# Nanobody replacements against an Ecp2 effector domain protein

A glycine, with no side chain of its own, sits among tyrosines and a phenylalanine on a helix of the target, an Ecp2 effector protein domain-containing protein from Sordariomycetes. That helix is the centre of the site studied here.

Target sequence: MKLSLSTAAGAIFLASQTSAFCFEPEPVKRICYNEAGATPQNISLKEITYVTGYLRFYGSQPGNPQFWSMPLPDADNCAEWQVTTKGSTWVMAKLIGDDAASVTFDDIANTIDGGANATPEKKAAALYGCDINGGQIGVKVNTTDPRYQQAQFKNGTYTNQGIIIKLVRNPGVRNTAVQDRTGCCWIG

Starting nanobody: EVQLVESGGGLVQPGRSLTLSCAASGFTVEDNIMGWYRQAPGKQRELVAAIADDDINYADSVKGRFTISRDNAKNSIYLQMNSLRPEDTALYYCAALVILRTYTELYWGQGTQVTVSS

The two are predicted to dock like this:
């Protein structure tokens, strides 16, 4: 369950007075939601396979965005944005740093399932390995991908670090104004 | 065995319409990601339209002119192509990204030719 968040001016971890910003740091290490203190999500492995296939397909199409982008101040690290969904399985993204961040859809998909041709060992180490419980992890960026040499990264508009991906059951809860920016894509 | 069979291509004059059909077997179109691609001579294959659940995406070059649809009872997808232009001339392929429990597989039909010329 997520808390409603508001307040604070400031792009960093401040309990600043009147800003709509919220910074709630989360670890980038994998956390499966069957761990103590978490709530298992009862999602579907086939639905996880669907969303990773969809993300790779979407990002590979000419004319589609190559990146999932979380600009400031629209994104803050207390709000979760819906990247995509299948059935009851939702892919959510959260910005956990104080810089706007942008990552390829391939990096999101690989972070979730370990790679398009991942061995069972790689799948077990990815979010897929959290099984039906769901989980979260920091996006694993392929830093040698030439798409990260585009102007938006070179000029400092976006970093490719600081995005967490979560697999959850349909959350059903609105939170901030940035929640109205649901999904990047034609599934959502 | 997965099969995709396209039909409905032909020679038409600019400004006219065609409907392409793709009959699928070996999987259900409703449960998978389906699309139409095209390849003009000397060019790479490009997406024209895709449908997944209720979400539809079109290439910018065909928005407003082409419509993808799905008929689950016939296990088929269609491409209604209106206001055809010479640059729409291409071999049109039905494609399916079939979602299995642990992996996906991409399948292609043999293609149906659309030629738009005076």
């Amino acid at each position: 369950m997520k808390l409603s968040l508001s307040t604070a001016a400031g792009a960093i971890f401040l309990a600043s007075q009147t800003s709509a910003f919220c910074f709630e740091p989360e670890p980038v290490k994998r956390i499966c939601y069957n761990e103590a203190g978490a709530t298992p999500q009862n999602i579907s492995l086939k639905e996880i396979t669907y969303v990773t296939g969809y993300l790779r397909f979407y990002g590979s199409q000419p004319g589609n965005p190559q990146f999932w982008s979380m600009p400031l101040p629209d994104a803050d690290n207390c709000a979760e944005w819906q990247v995509t969904t299948k059935g009851s399985t939702w892919v959510m993204a959260k910005l956990i740093g104080d810089d706007a961040a942008s990552v390829t859809f391939d990096d999101i998909a690989n972070t979730i399932d370990g790679g398009a041709n991942a061995t069972p060992e790689k799948k077990a180490a990815a979010l897929y390995g959290c099984d039906i419980n769901g989980g979260q992890i920091g996006v694993k960026v392929n830093t040698t991908d030439p798409r990260y040499q585009q102007a938006q990264f070179k000029n400092g508009t976006y970093t490719n670090q600081g995005i967490i991906i979560k697999l959850v059951r349909n959350p059903g809860v609105r939170n901030t104004a940035v929640q109205d920016r649901t999904g990047c894509c034609w599934i959502g | 065995e997965v099969q995709l069979v396209e039909s409905g291509g032909g020679l038409v004059q600019p400004g006219r319409s065609l409907t392409l059909s793709c009959a699928a077997s070996g999987f259900t179109v409703e449960d998978n990601i389906m699309g139409w691609y095209r390849q003009a001579p000397g060019k790479q294959r490009e997406l024209v339209a895709a449908i997944a659940d209720d979400d539809i995406n079109y290439a910018d070059s065909v928005k407003g002119r082409f419509t993808i649809s799905r008929d689950n009872a016939k296990n088929s997808i269609y491409l209604q192509m209106n206001s055809l232009r010479p640059e729409d001339t291409a071999l049109y392929y039905c494609a399916a990204l079939v979602i299995l429990r642990t992996y996906t597989e991409l399948y292609w039909g043999q293609g149906t030719q659309v030629t738009v010329s005076s």

All structures and outcomes here are computed, and none comes from an experiment. Residues are numbered sequentially along each chain, without an antibody numbering scheme. Each round is compared with the parent sequence, the best design up to that point.

## I33→W, N57→I and I99→H

What follows from one replacement in each CDR?

Predicted affinity is lower. In the parent sequence, binder I33 rests against target Y50, Y54 and F57, binder N57 hydrogen-bonds to target N64, and binder I99 meets target T49 and Y50. The variant has no reliable placement, so crowding by tryptophan and loss of the polar bond are only possibilities.

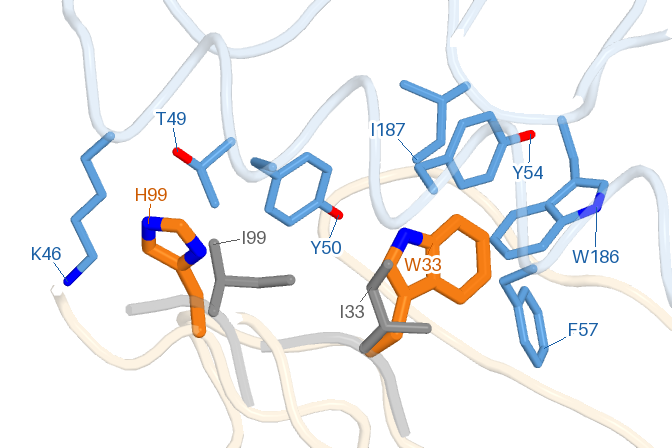
I33→W and I99→H are overlaid on the parent's pose near target T49, Y50, Y54 and F57, with old side chains gray, new ones orange and target residues blue. These views use one predicted model apiece and draw its polar contacts as dashes; the text follows the consensus of the predictions, so the two can differ.

## D55→L and Y103→N

How does a leucine in CDR2 fare alongside an asparagine in CDR3?

The pair lowers predicted affinity and leaves the binding geometry uncertain. Binder D55 lies against target W186 and I187 and hydrogen-bonds to the backbone of I187 and G188, which a leucine side chain cannot do. Binder Y103 only grazes target T49, though its replacement may also matter.

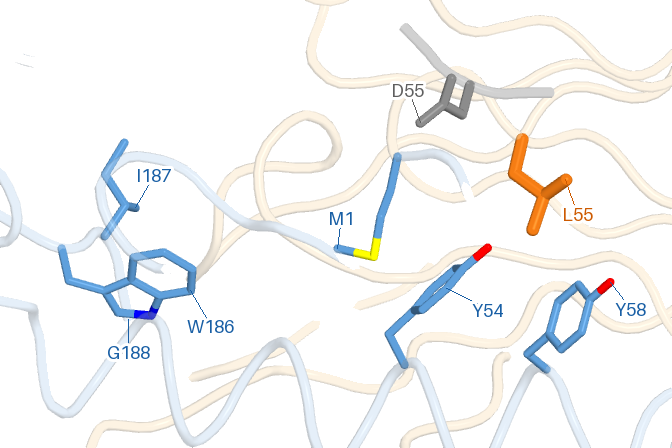
D55→L is shown with target W186, I187 and G188.

## I33→Y, D53→G and T102→W

What happens with new rings in CDR1 and CDR3 and a glycine in CDR2?

Predicted affinity falls, with no dependable model of the complex. Glycine cannot keep the salt bridge from binder D53 to target K86. The rings might also crowd the aromatic patch beside binder I33 or disturb the backbone hydrogen bond from binder T102 to target K123.

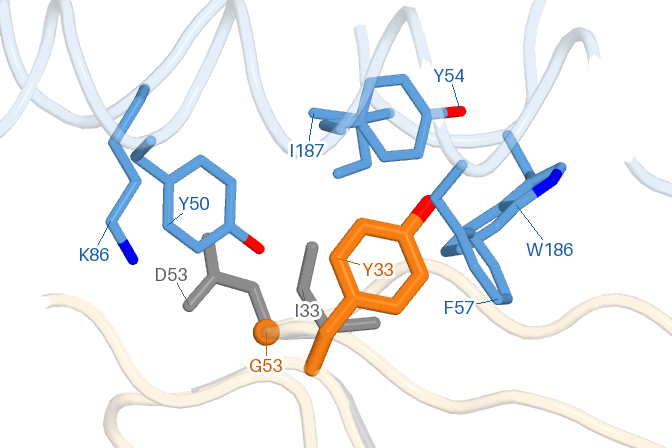
I33→Y and D53→G are laid onto the parent's pose beside target Y50, Y54, F57 and K86.

## I33→L, D55→W and Y103→S

What if CDR1 takes a leucine, CDR2 a tryptophan and CDR3 a serine?

This variant has lower predicted affinity, and its position on the target is unresolved. Leucine changes the shape presented to target Y50, Y54 and F57, while tryptophan removes the carboxylate facing the target's C-terminal backbone. Neither effect can be separated from that of the serine.

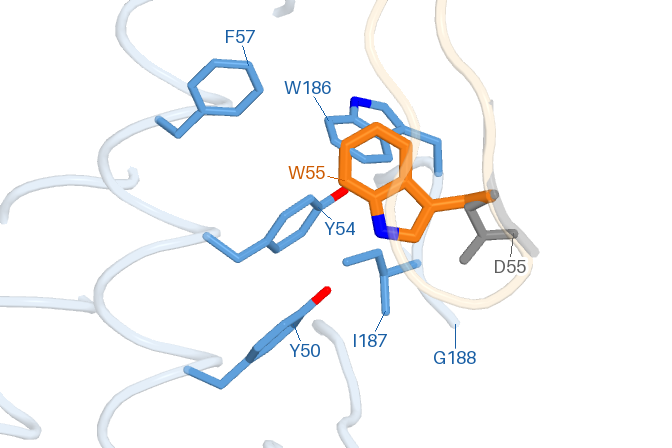
D55→W is superimposed on the parent's pose near target W186, I187 and G188.

## I33→L, D55→L and T102→S

Where do leucines in CDR1 and CDR2, with a serine in CDR3, leave the design?

They leave it with lower predicted affinity and no trustworthy pose. Binder T102 bonds to target K123 through backbone, which serine could in principle preserve. Losing the polar contacts of binder D55 is a plausible cost, but that change is not isolated.

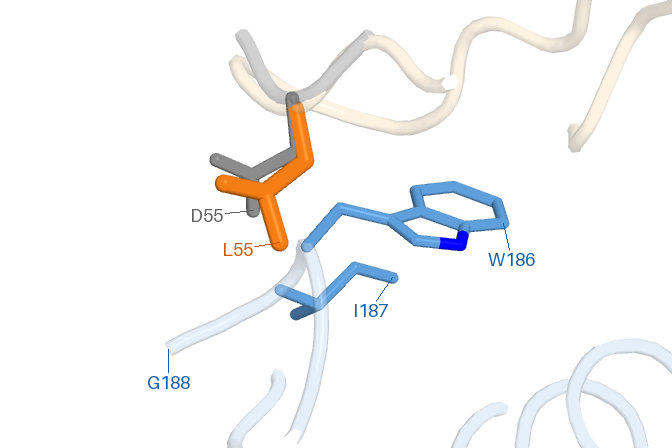
D55→L is placed on the parent's pose next to target W186, I187 and G188.

## I33→Y, D53→M and N57→W

How do larger side chains across CDR1 and CDR2 perform?

Predicted affinity drops. Methionine lacks the charge that pairs binder D53 with target K86, and tryptophan replaces the small amide that reaches target N64. Tyrosine adds bulk against the target helix, although the model is too uncertain to show where these side chains settle.

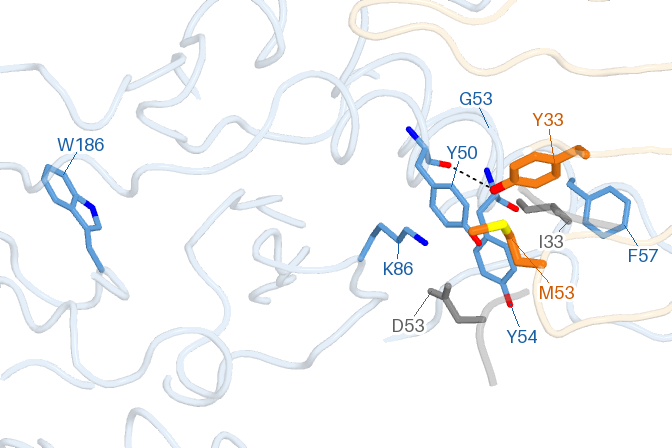
I33→Y and D53→M appear with target Y50, Y54, F57 and K86.

## L97→Y and Y103→W

What does extra aromatic bulk in CDR3 do?

It gives lower predicted affinity, without a convincing bound arrangement. Binder L97 sits over target G53, where the absent side chain allows a close approach to the helix. Tyrosine may fit that space poorly, or tryptophan may be awkward near target T49.

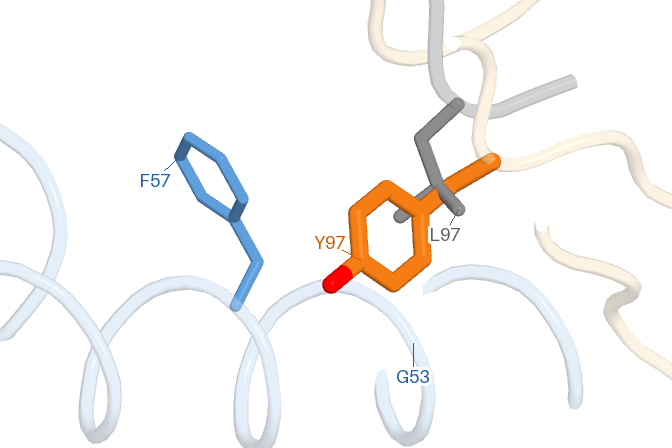
L97→Y is drawn beside target G53 and F57.

## D55→E, I99→V and Y103→S

What comes of lengthening a CDR2 acid while trimming two CDR3 side chains?

The result is lower predicted affinity. Glutamate keeps the charge of binder D55 but may misplace it along the target's tail, and valine offers target T49 and Y50 less surface. Serine removes a peripheral ring. With no reliable structure, the cause stays open.

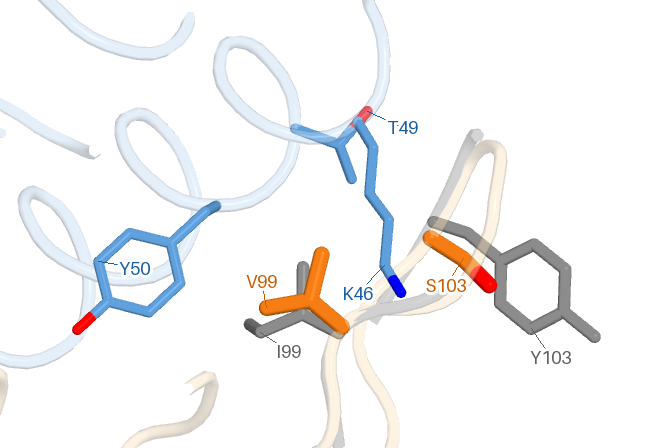
I99→V and Y103→S are shown near target K46, T49 and Y50.

## L97→Q

How does a single glutamine in CDR3 compare with leucine?

Predicted affinity is lower, and the nanobody has no well-defined placement. In this parent sequence, a polar amide presumably suits the surface at target G53 less well than a compact hydrocarbon does.

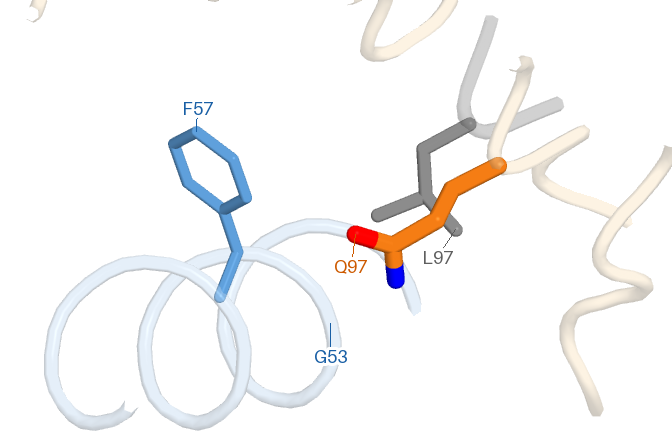
L97→Q appears alongside target G53 and F57.

## T104→L

What is the effect of making this CDR3 position more hydrophobic?

The replacement lowers predicted affinity. Binder T104 only brushes target T49 and G53, and the leucine variant cannot be positioned reliably, so the contacts do not explain the loss.

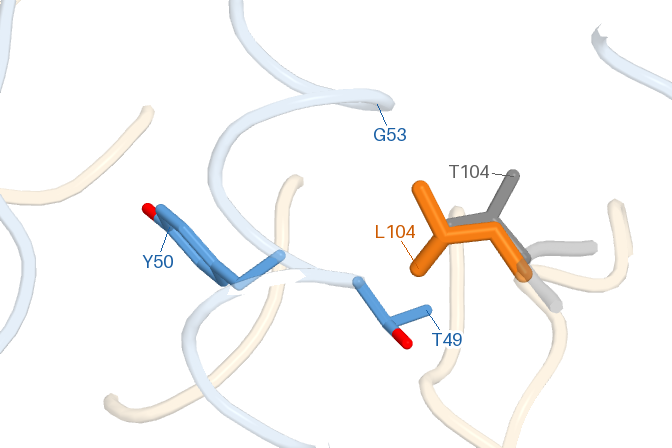
T104→L is shown with target T49, Y50 and G53.

## I51→P, I56→P and R101→S

How does the design respond to two prolines in CDR2 and a serine in CDR3?

Its predicted affinity goes down, and its pose becomes uncertain. Binder I51 and I56 make no lasting target contact, but prolines could distort the loop between them. Binder R101 has a backbone hydrogen bond to target T49, and serine's own effect is unknown.

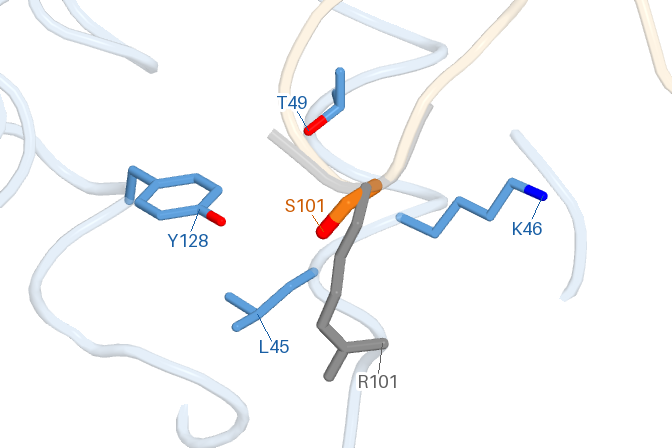
R101→S is overlaid on the parent's pose near target L45, K46, T49 and Y128.

## D53→K and R101→E

What happens when a charge is reversed in both CDR2 and CDR3?

Lower predicted affinity follows, with no credible complex. Lysine at binder position 53 would face target K86 with a like charge, probably turning a salt bridge into repulsion. The glutamate near target T49 may contribute too.

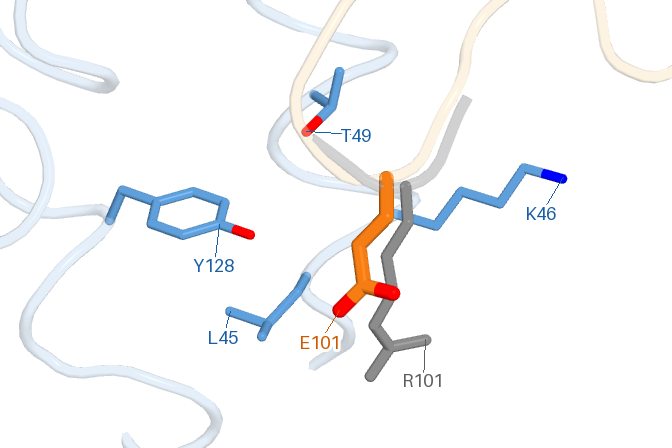
R101→E is drawn among target L45, K46, T49 and Y128.

## R101→I

What does exchanging this CDR3 arginine for isoleucine do?

Predicted affinity is far higher, and the variant becomes the parent sequence. Binder I101 keeps the backbone hydrogen bond to target T49 and adds another to Y128. A shorter, uncharged side chain may sit more comfortably beside target L45 and K46, letting the loop settle. Elsewhere, target F57 gains contact with binder framework residue L47 and loses it with binder I33.

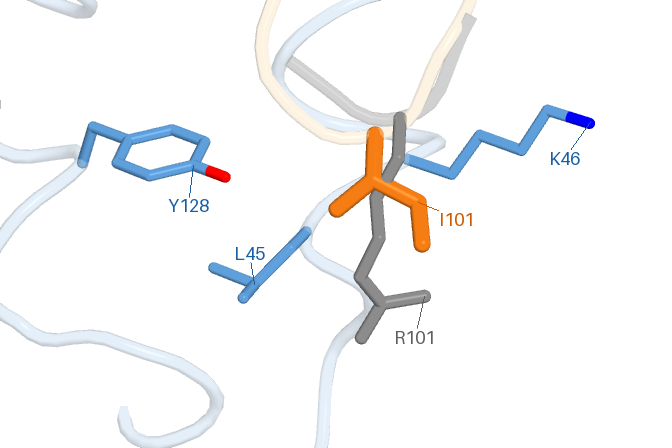
R101→I is shown with target L45, K46 and Y128.

## D31→E, L97→F and T102→V

How does a longer CDR1 acid fare with phenylalanine and valine in CDR3?

Predicted affinity is far lower, so the parent sequence stays. Binder D31 scarcely reaches target Y50. Phenylalanine may crowd target G53, and valine removes a hydroxyl near target K123, but the variant has no dependable pose to test either idea.

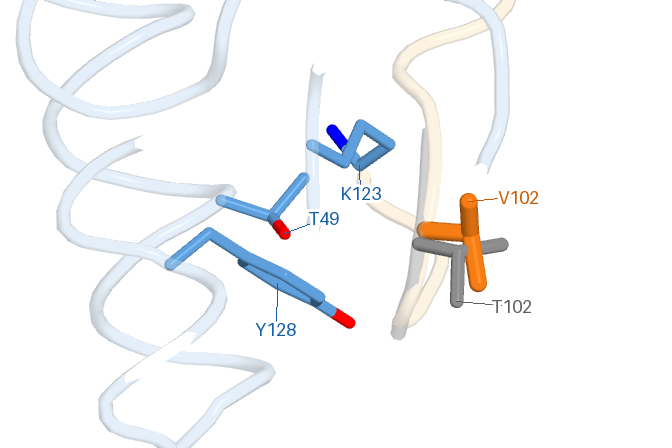
T102→V appears near target T49, K123 and Y128.

## L100→Y and T102→D

What if tyrosine and aspartate flank binder I101 in CDR3?

Together they give much higher predicted affinity, and both are carried forward. The contacts do not show why: binder Y100, like leucine, only skims target K46 and T49, and binder D102 keeps the backbone hydrogen bond to target K123. Attraction between the new acid and that lysine is plausible, but neither replacement is tested alone.

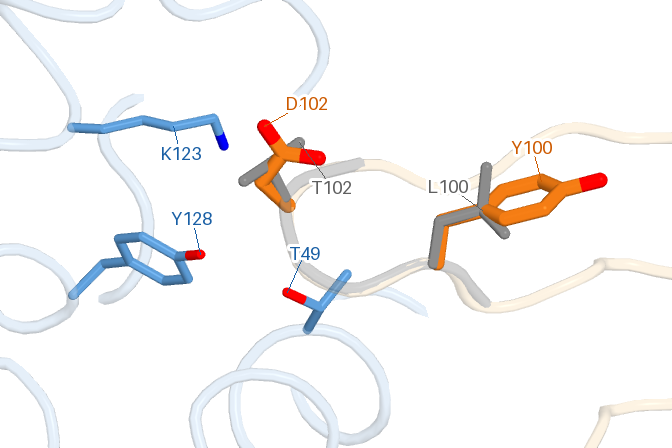
T102→D and L100→Y are drawn with target T49, K123 and Y128.

## V98→Y, I99→V and I101→E

What results when CDR3 takes a tyrosine, a valine and a glutamate?

Predicted affinity is lower, and none is kept. Binder position 98 still has no steady target contact, V99 still meets target T49 and Y50, and binder E101 retains isoleucine's contact with target L45 and backbone bonds to T49 and Y128. The unchanged contacts leave the loss unexplained, though reduced hydrophobic surface at binder positions 99 and 101 could contribute.

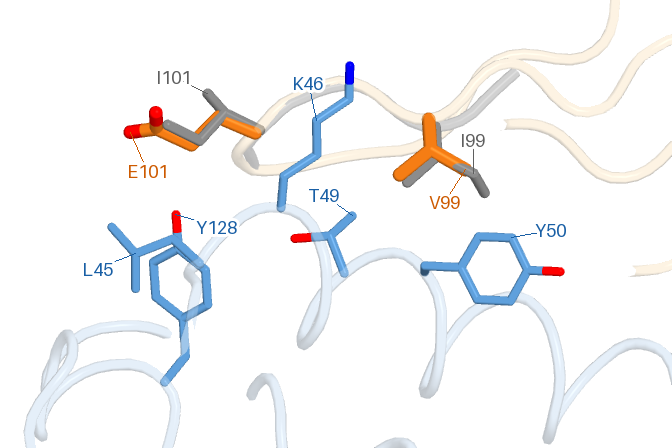
I101→E and I99→V are shown beside target L45, K46, T49, Y50 and Y128.

## A50→Y, L97→Q and D102→E

How does a CDR2 tyrosine combine with glutamine and glutamate in CDR3?

Predicted affinity rises, and all three are kept. Binder Y50 maintains alanine's contact with target F57 and adds a hydrogen bond to target N64, a possible source of the gain. Binder E102 preserves the backbone bond to target K123, and binder I101 gains contact with target K46.

Binder Q97 only brushes target G53 and F57. Since L97→Q alone lowers predicted affinity in the starting design, it may be merely tolerated here.

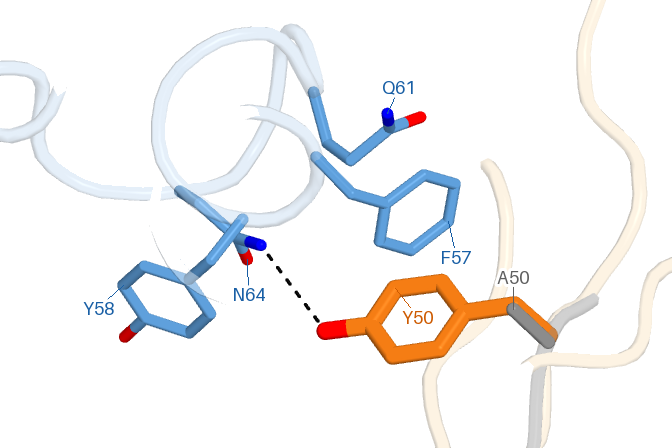
Binder A50→Y appears with target F57, Y58, Q61 and N64.

## The best design and what the target favors

The best design carries A50→Y, L97→Q, L100→Y, R101→I and T102→E relative to the start, and its predicted affinity is far higher, with a confidently modelled interface.

Its sequence: EVQLVESGGGLVQPGRSLTLSCAASGFTVEDNIMGWYRQAPGKQRELVAYIADDDINYADSVKGRFTISRDNAKNSIYLQMNSLRPEDTALYYCAAQVIYIEYTELYWGQGTQVTVSS

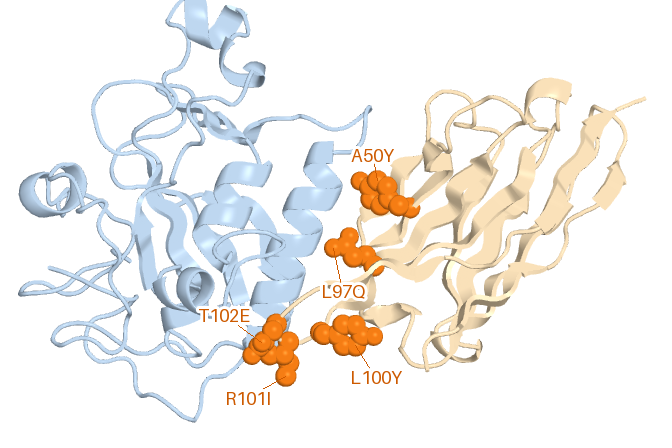
The whole final complex shows the target in pale blue and the binder in pale orange, with side chains that differ from the start as orange spheres.

The predictions favor compact hydrophobic side chains along the target helix: binder I33 against target Y50, Y54 and F57, binder I99 against target T49 and Y50, and binder I101 against target K46. Isoleucine at 101, with its backbone bonds to target T49 and Y128, has the clearest support because its gain is isolated. An acid at binder position 102, near target K123, and tyrosines at binder positions 50 and 100 are favored only as parts of combinations.

In CDR2, the predictions favor polar partners: binder D53 for target K86, binder Y50 and N57 for target N64, and binder D55, which in the best design hydrogen-bonds to target Y54 instead of the tail.

They disfavor combinations that put large rings at binder positions 33 or 97, replace D53, D55 or N57, shorten I99 or add prolines to CDR2, although individual blame is uncertain. Leucine at binder position 104 is disfavored on its own in the starting design.